Researcher: The surface this binder covers is a patch of short helices, loops and a little strand on a B1 protein-like target from Battus philenor. The binder is a helical minibinder of 74 residues.

Target: MLYFVVLLSMIAVAYGGTDGRPVVHLPKAVFEVINQAKVDCLKEKGLSDEIGEKFLKLDFTPDAGMKTFSYCLARKTNYCDDDGHFSDSFITLFGDHKSKDEIQKVVDKCNKIKKDTTTNTFFDVMVCFFKDTPVLVLP

Starting binder: MEELKKLIEEAKEVIEEYKKTGDEDTKLKMMKYLQWLSEDLEEELENNEETEELKRLEEEVEELIEEMKELLSQ

In silico complex, binder last:
């Protein structure tokens, strides 16, 4: 009983973050590019800071503001193409992570999604990825 | 150290290619090199004593990163 509780606590600490999945470290320069794009997108699209805060918590409500923000951010960082699908640059975020092959498979699966607009396409692609990915990328 | 020097030269080539073409594929390459340079520099600084050569490389990488950040924001 005691050893089982200790093991669960150590597992939780190792996966610390939003939902227990491991988190990939971002280099400072990459984080700065992403953060500047976030600020620029909120300003350009006339969106409240609340949307950026929800995005960072992976709280992807399917409203027009979140969809507009998510696509703007992904385009400014070049993590998606102009069809609303993840680019090869997005895979690079995960570096040589041990789960890279599984991450690639999730990206390939989610990139098969196509909707009526590019913005709707990317929103669904993004939600698909963050649902199924074995690892998270957080600032 | 030799990997970082190689990445620096490759990043310079990608920057020049983007300045000439404005090509979307080259912009994607720049984002990859921004990350790879950042990762390699962090590793070198963590694992090695600060030398004059490492200081020079750090300054050169930081200049390339700032240039790439400016180009990516266009």
């Amino acid at each position: 009983m005691l050893y089982f509780v200790v093991l669960l606590s150590m597992i939780a600490v190792a996966y610390g973050g939003t939902d227990g999945r491991p988190v990939v470290h971002l280099p400072k320069a990459v984080f700065e590019v992403i953060n500047q794009a976030k600020v620029d997108c909120l300003k350009e699209k006339g969106l409240s800071d609340e949307i950026g805060e929800k995005f960072l918590k992976l709280d992807f409500t399917p409203d027009a503001g979140m969809k507009t923000f998510s696509y703007c951010l992904a385009r400014k960082t070049n993590y998606c193409d102009d069809d609303g699908h993840f680019s090869d640059s997005f895979i690079t975020l995960f570096g040589d992570h041990k789960s890279k092959d599984e991450i690639q498979k999730v990206v390939d699966k989610c990139n098969k999604i196509k909707k009526d607009t590019t913005t709707n396409t990317f929103f669904d692609v993004m939600v698909c990825f963050f649902k199924d990915t074995p690892v998270l990328v957080l600032p | 150290m030799e990997e970082l020097k190689k990445l620096i030269e490759e990043a310079k080539e990608v920057i020049e290619e983007y300045k000439k073409t404005g090509d979307e594929d080259t912009k994607l390459k720049m984002m990859k090199y921004l990350q790879w340079l950042s990762e390699d520099l962090e590793e070198e600084l963590e694992n090695n004593e600060e030398t004059e050569e490492l200081k020079r490389l750090e300054e050169e990488v930081e200049e390339l990163i700032e240039e790439m950040k400016e180009l990516l924001s266009q």

Modeller: The patch mixes hydrophobic side chains with polar and charged ones, and the starting binder has no reliable predicted placement on it. All structures and effects here come from computed assessments of the interface, not from experiments.

Researcher: What does Q35N+E39S do, in the binder's second helix?

Modeller: It underperforms the start in silico. Both side chains become shorter and one loses its charge, but neither design docks convincingly, so contacts cannot explain the difference.

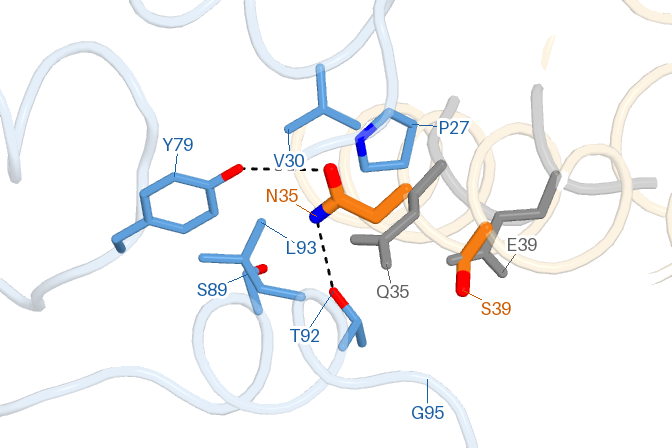
Q35N+E39S near target P27, Y79, T92 and L93, with old side chains gray, new ones orange and target residues blue. The close-ups each come from a single predicted structure, whose polar contacts are dashed; the description keeps to bonds found in a majority of the models.

Researcher: And M31V, in the same helix?

Modeller: Predicted affinity is lower than for the start. A flexible methionine gives way to a short, branched valine, which is generally less suited to helices, though the placement is too uncertain to establish a cause.

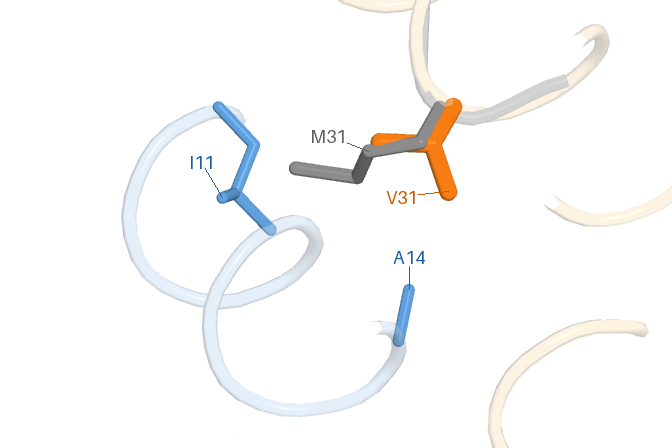
M31V near target I11 and A14, with the old binder laid onto the new pose.

Researcher: How about K27Q, also in the second helix?

Modeller: That mutation is expected to hurt. It removes a positive charge, but there is no dependable interface to interpret.

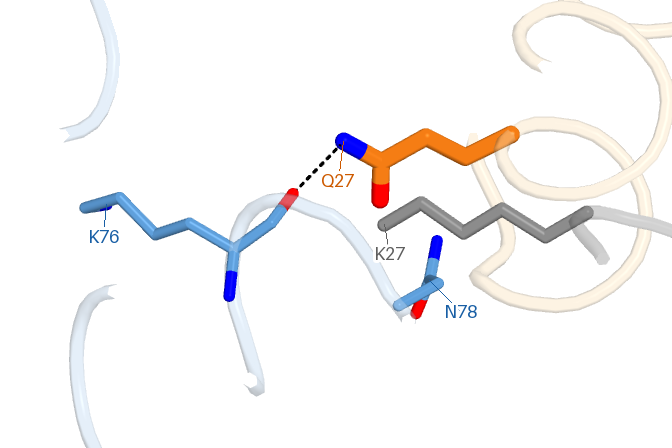
K27Q near target K76 and N78.

Researcher: What about Q35H?

Modeller: It outperforms the start in silico and becomes the best design so far. The binder now has a credible placement, with H35 against target P27, V30, T92 and L93 and hydrogen-bonded to the backbone of T92. A flat ring with polar nitrogens can both pack and hydrogen-bond, which probably suits this partly hydrophobic spot.

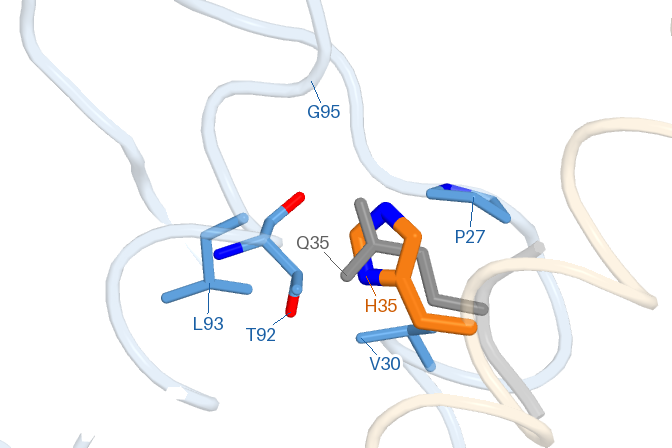
Q35H among target P27, V30, T92, L93 and G95.

Researcher: On top of that, E24F+E39Y, along the second helix?

Modeller: Predicted affinity is much higher, and both mutations carry forward. Binder E24 only grazed target R75 and N78, whereas F24 rests on N78 and D81. Binder E39 skimmed target P27 and G95, whereas Y39 lies against V24, P27, L93, F94 and G95 and hydrogen-bonds to the L93 backbone.

Binder H35 also gains hydrogen bonds to target Y79 and T92, while leaving P27. The rings plausibly bury surface that the glutamates could not, but their separate contributions are unknown.

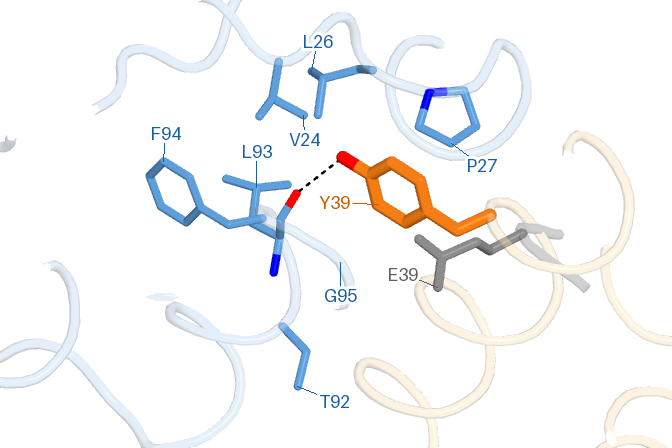
E39Y beside target V24, P27, L93, F94 and G95.

Researcher: What happens with H35M+Y39W?

Modeller: The design is far less likely to bind, by the model, than the best so far. It has no trustworthy placement left. Methionine cannot reproduce the histidine's hydrogen bonds to target Y79 and T92, and tryptophan may be too bulky for the tyrosine's site. Either could be responsible.

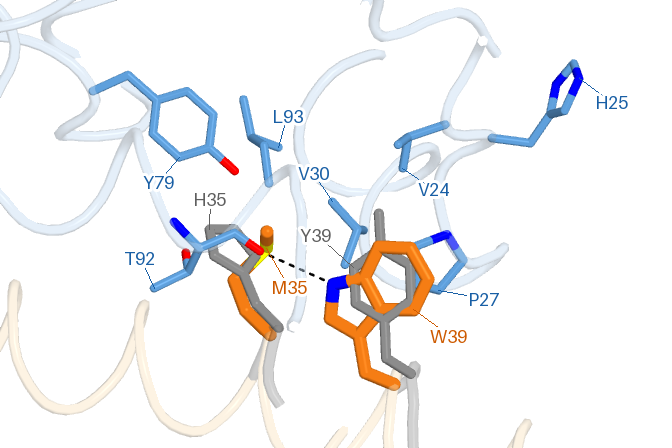
H35M+Y39W near target V24, P27, Y79, T92 and L93.

Researcher: And K6R+L28N?

Modeller: It is superior by the score and becomes the best design so far, with both mutations kept. Binder position 6, in the first helix, makes no lasting target contact with either side chain. In the second helix, L28 lay against target N78, S87 and S89, while N28 hydrogen-bonds to S87, D88 and S89. An amide seems a better match for this polar patch, though it is never tried alone. Binder F24 also picks up packing on target C80 and S87 and a backbone hydrogen bond to N78.

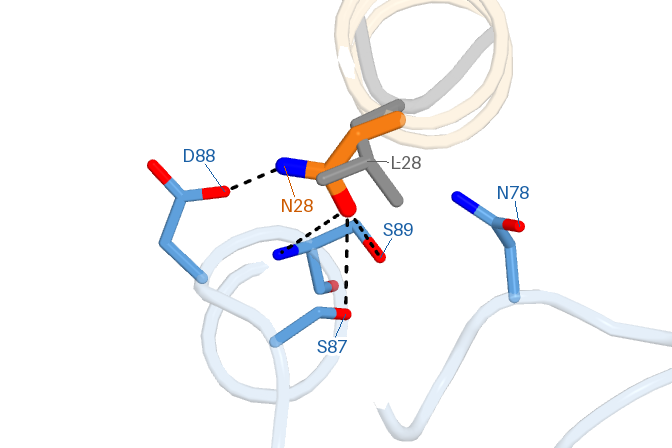
L28N beside target N78, S87, D88 and S89.

Researcher: What does K32Y do, one turn further along?

Modeller: It lowers predicted affinity. Binder K32 formed a salt bridge with target D88 and packed against D88, S89 and T92, but tyrosine only brushes T92. Neighbouring binder N28 also loses its hydrogen bonds to target S87, D88 and the S89 backbone, gaining one to N78. The lysine appears to supply a complementary charge and steady the polar network.

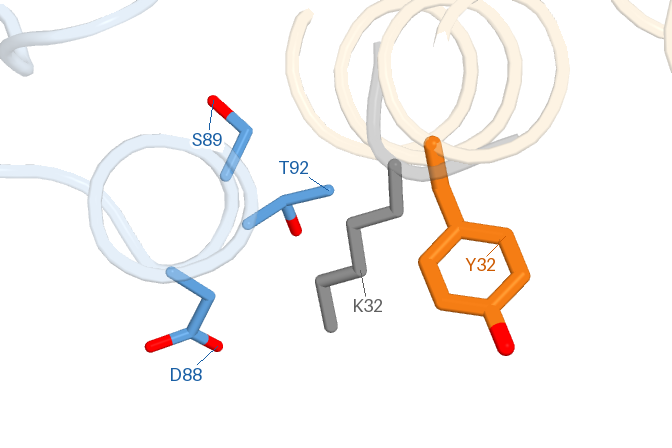
K32Y near target D88, S89 and T92.

Researcher: How does E49P+S73N fare?

Modeller: It is about level by the score, so the best design so far stands. Binder position 49 is in a loop and has no persistent target contact before or after. N73, in the third helix, just reaches target D40, which serine did not. Binder M31 loses its packing on target T77, with no evident net cost.

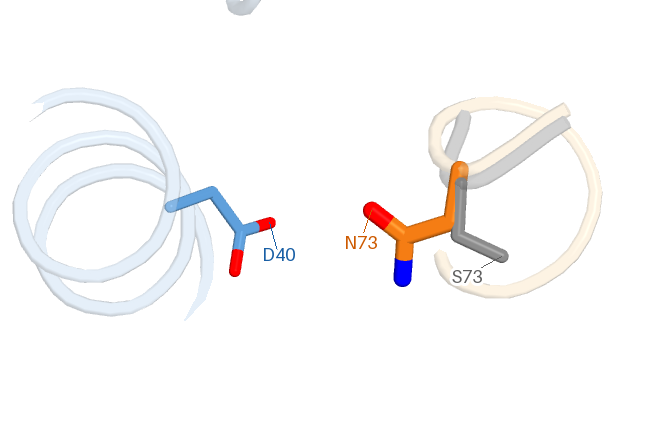
S73N near target D40.

Researcher: And E70K+S73N, both in the third helix?

Modeller: Predicted affinity is essentially unchanged, and neither is kept. The charge reversal is at a position with no regular target contact, and N73 again grazes target D40. A new hydrogen bond from binder E42 to the backbone of target K28 brings no evident gain.

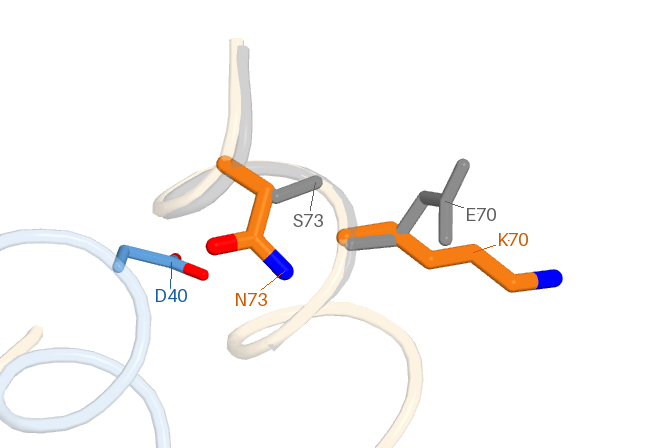
E70K+S73N with target D40.

Researcher: What about Y39R+L72A?

Modeller: This pair underperforms the best design so far in silico. Binder R39 makes a salt bridge with target D96 but gives up the tyrosine's broad packing and backbone hydrogen bond, and binder H35 loses target Y79. In the third helix, L72 merely grazed target V33, and A72 grazes K76. A salt bridge is probably poor compensation for the ring, although the alanine may share the blame.

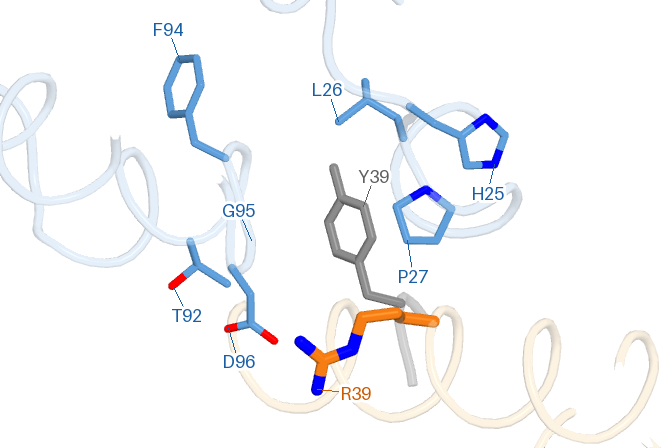
Y39R near target P27, F94, G95 and D96.

Researcher: And I65S+L72G, in the third helix?

Modeller: It is expected to hurt badly, and the model can no longer place the binder with confidence. Binder I65 packed against target A29, while L72 had only a marginal contact with V33. Removing two large hydrophobic side chains and introducing a flexible glycine could weaken the binder's own fold as well as the interface.

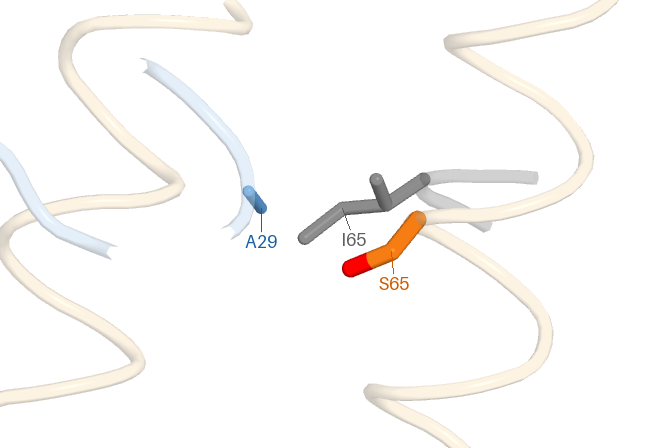
I65S near target A29, with the variant laid onto the earlier design's pose.

Researcher: What does K69R+L72E give?

Modeller: The design is inferior by the score. Binder R69 keeps the lysine's salt bridge with target E32 and its packing on V33. E72 lightly touches target V33, K76 and T77, and binder M31 loses T77. These small changes do not clearly explain the drop, though a charge replacing leucine might disturb the binder's helix packing.

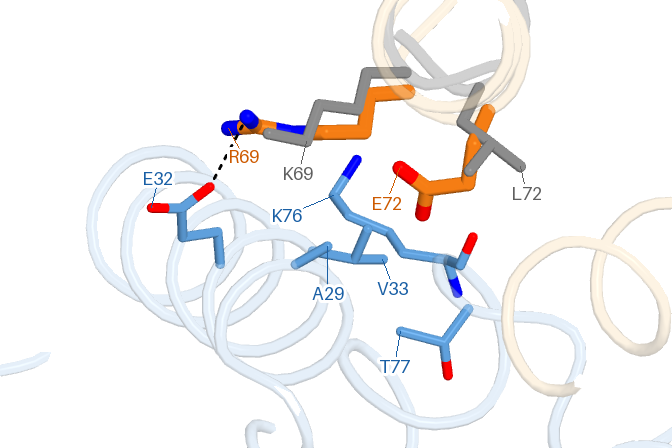
K69R+L72E near target E32, V33, K76 and T77.

Researcher: How about H35I+Y39K?

Modeller: Predicted affinity is far lower. Binder I35 still packs against target V30, T92 and L93, but loses Y79 and all the histidine's hydrogen bonds. K39 retains the hydrogen bond to the target's L93 backbone, yet packs only on P27. The design thus loses polar anchoring and aromatic coverage together, and both may matter.

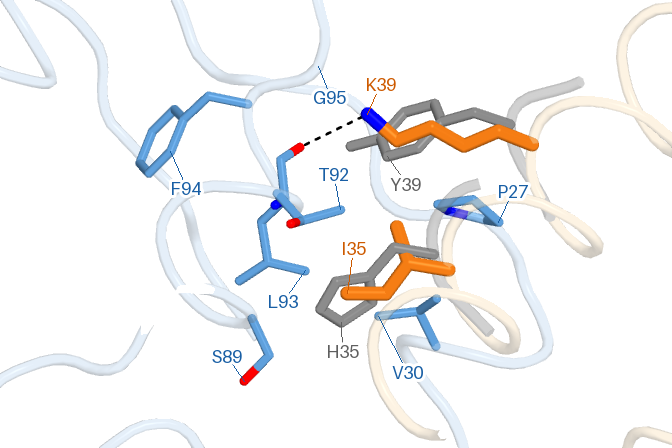
H35I+Y39K near target P27, V30, T92, L93 and F94.

Researcher: And N28S+K69Y?

Modeller: It is less likely to bind, by the model, than the best design so far. Binder S28 still hydrogen-bonds to target D88 and the S89 backbone, but no longer to S87 or the S89 side chain. Binder Y69 packs on target V33 and Q36 and hydrogen-bonds to D40 and the A37 backbone, at the price of the salt bridge with E32. The new contacts apparently do not make up for a thinner polar network and a lost charge pair.

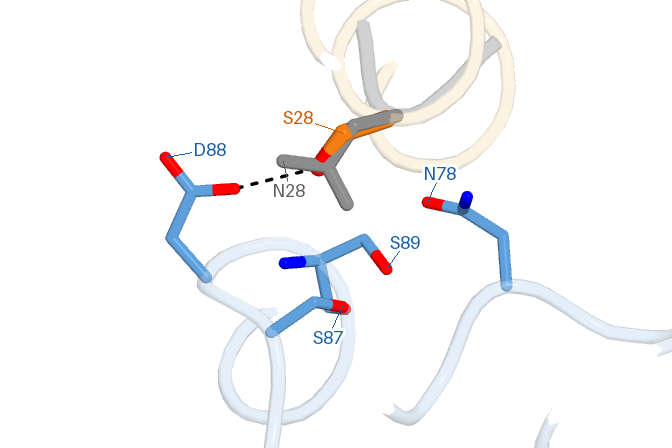
N28S beside target N78, S87, D88 and S89.

Researcher: What does S73N do alone?

Modeller: It is neutral in silico and is not kept. The asparagine's glancing contact with target D40 seems too peripheral to matter, which fits both paired designs containing it.

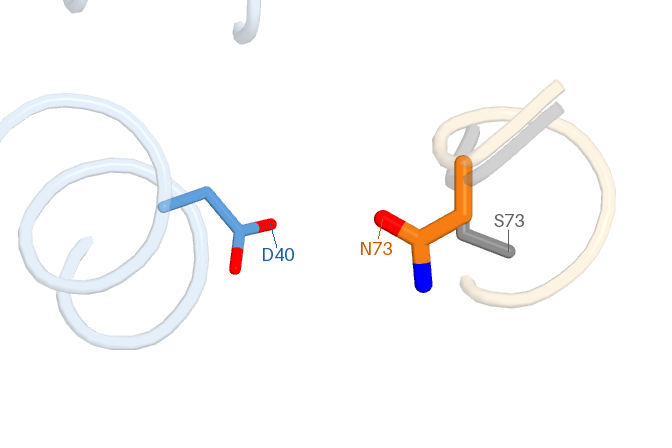
S73N with target D40.

Researcher: And A11S, in the first helix?

Modeller: It leaves predicted affinity about the same and is not adopted. Neither side chain has a stable target contact. Binder N28 loses some packing on target S89, without a noticeable penalty.

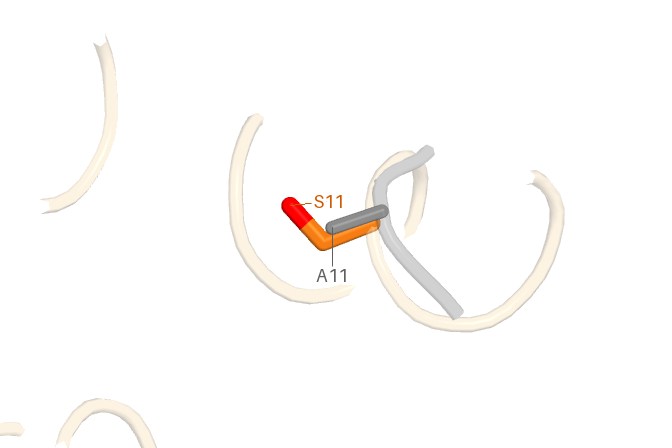
A11S, with no target residue close enough to be drawn.

Researcher: Which design is best overall?

Modeller: The one carrying K6R+E24F+L28N+Q35H+E39Y. It has a confidently modelled interface and much higher predicted affinity than the start.

Final binder: MEELKRLIEEAKEVIEEYKKTGDFDTKNKMMKYLHWLSYDLEEELENNEETEELKRLEEEVEELIEEMKELLSQ

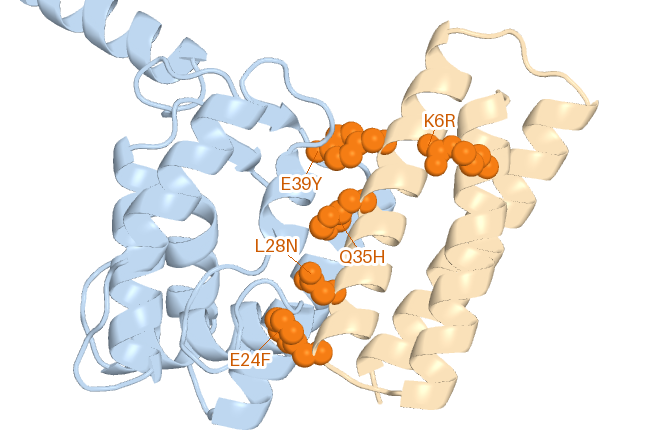
The final complex, with the target pale blue, the binder pale orange and side chains that differ from the start as orange spheres.

Researcher: So what does this target want from a binder?

Modeller: The predictions favor a second helix that matches each part of the surface. Binder position 35 suits histidine, which packs among target V30, Y79, T92 and L93 while hydrogen-bonding. Position 39 suits tyrosine, spread over target V24, P27 and L93 to G95, and position 24 takes phenylalanine against N78, C80, D81 and S87. The target's polar stretch from S87 to S89 favors asparagine at binder position 28 and lysine at 32, paired with D88. From the third helix, binder I65 covers target A29, and K69 offers a positive charge to E32.

The predictions argue against trading H35 for a purely hydrophobic side chain, Y39 for a basic residue or tryptophan, or either salt-bridging lysine for tyrosine. They also favor keeping I65 and L72 large and hydrophobic. Among these mutations, only Q35H and K32Y are assessed alone, so the other preferences are inferred from pairs. Mutations at binder positions 11, 49, 70 and 73 make little predicted difference.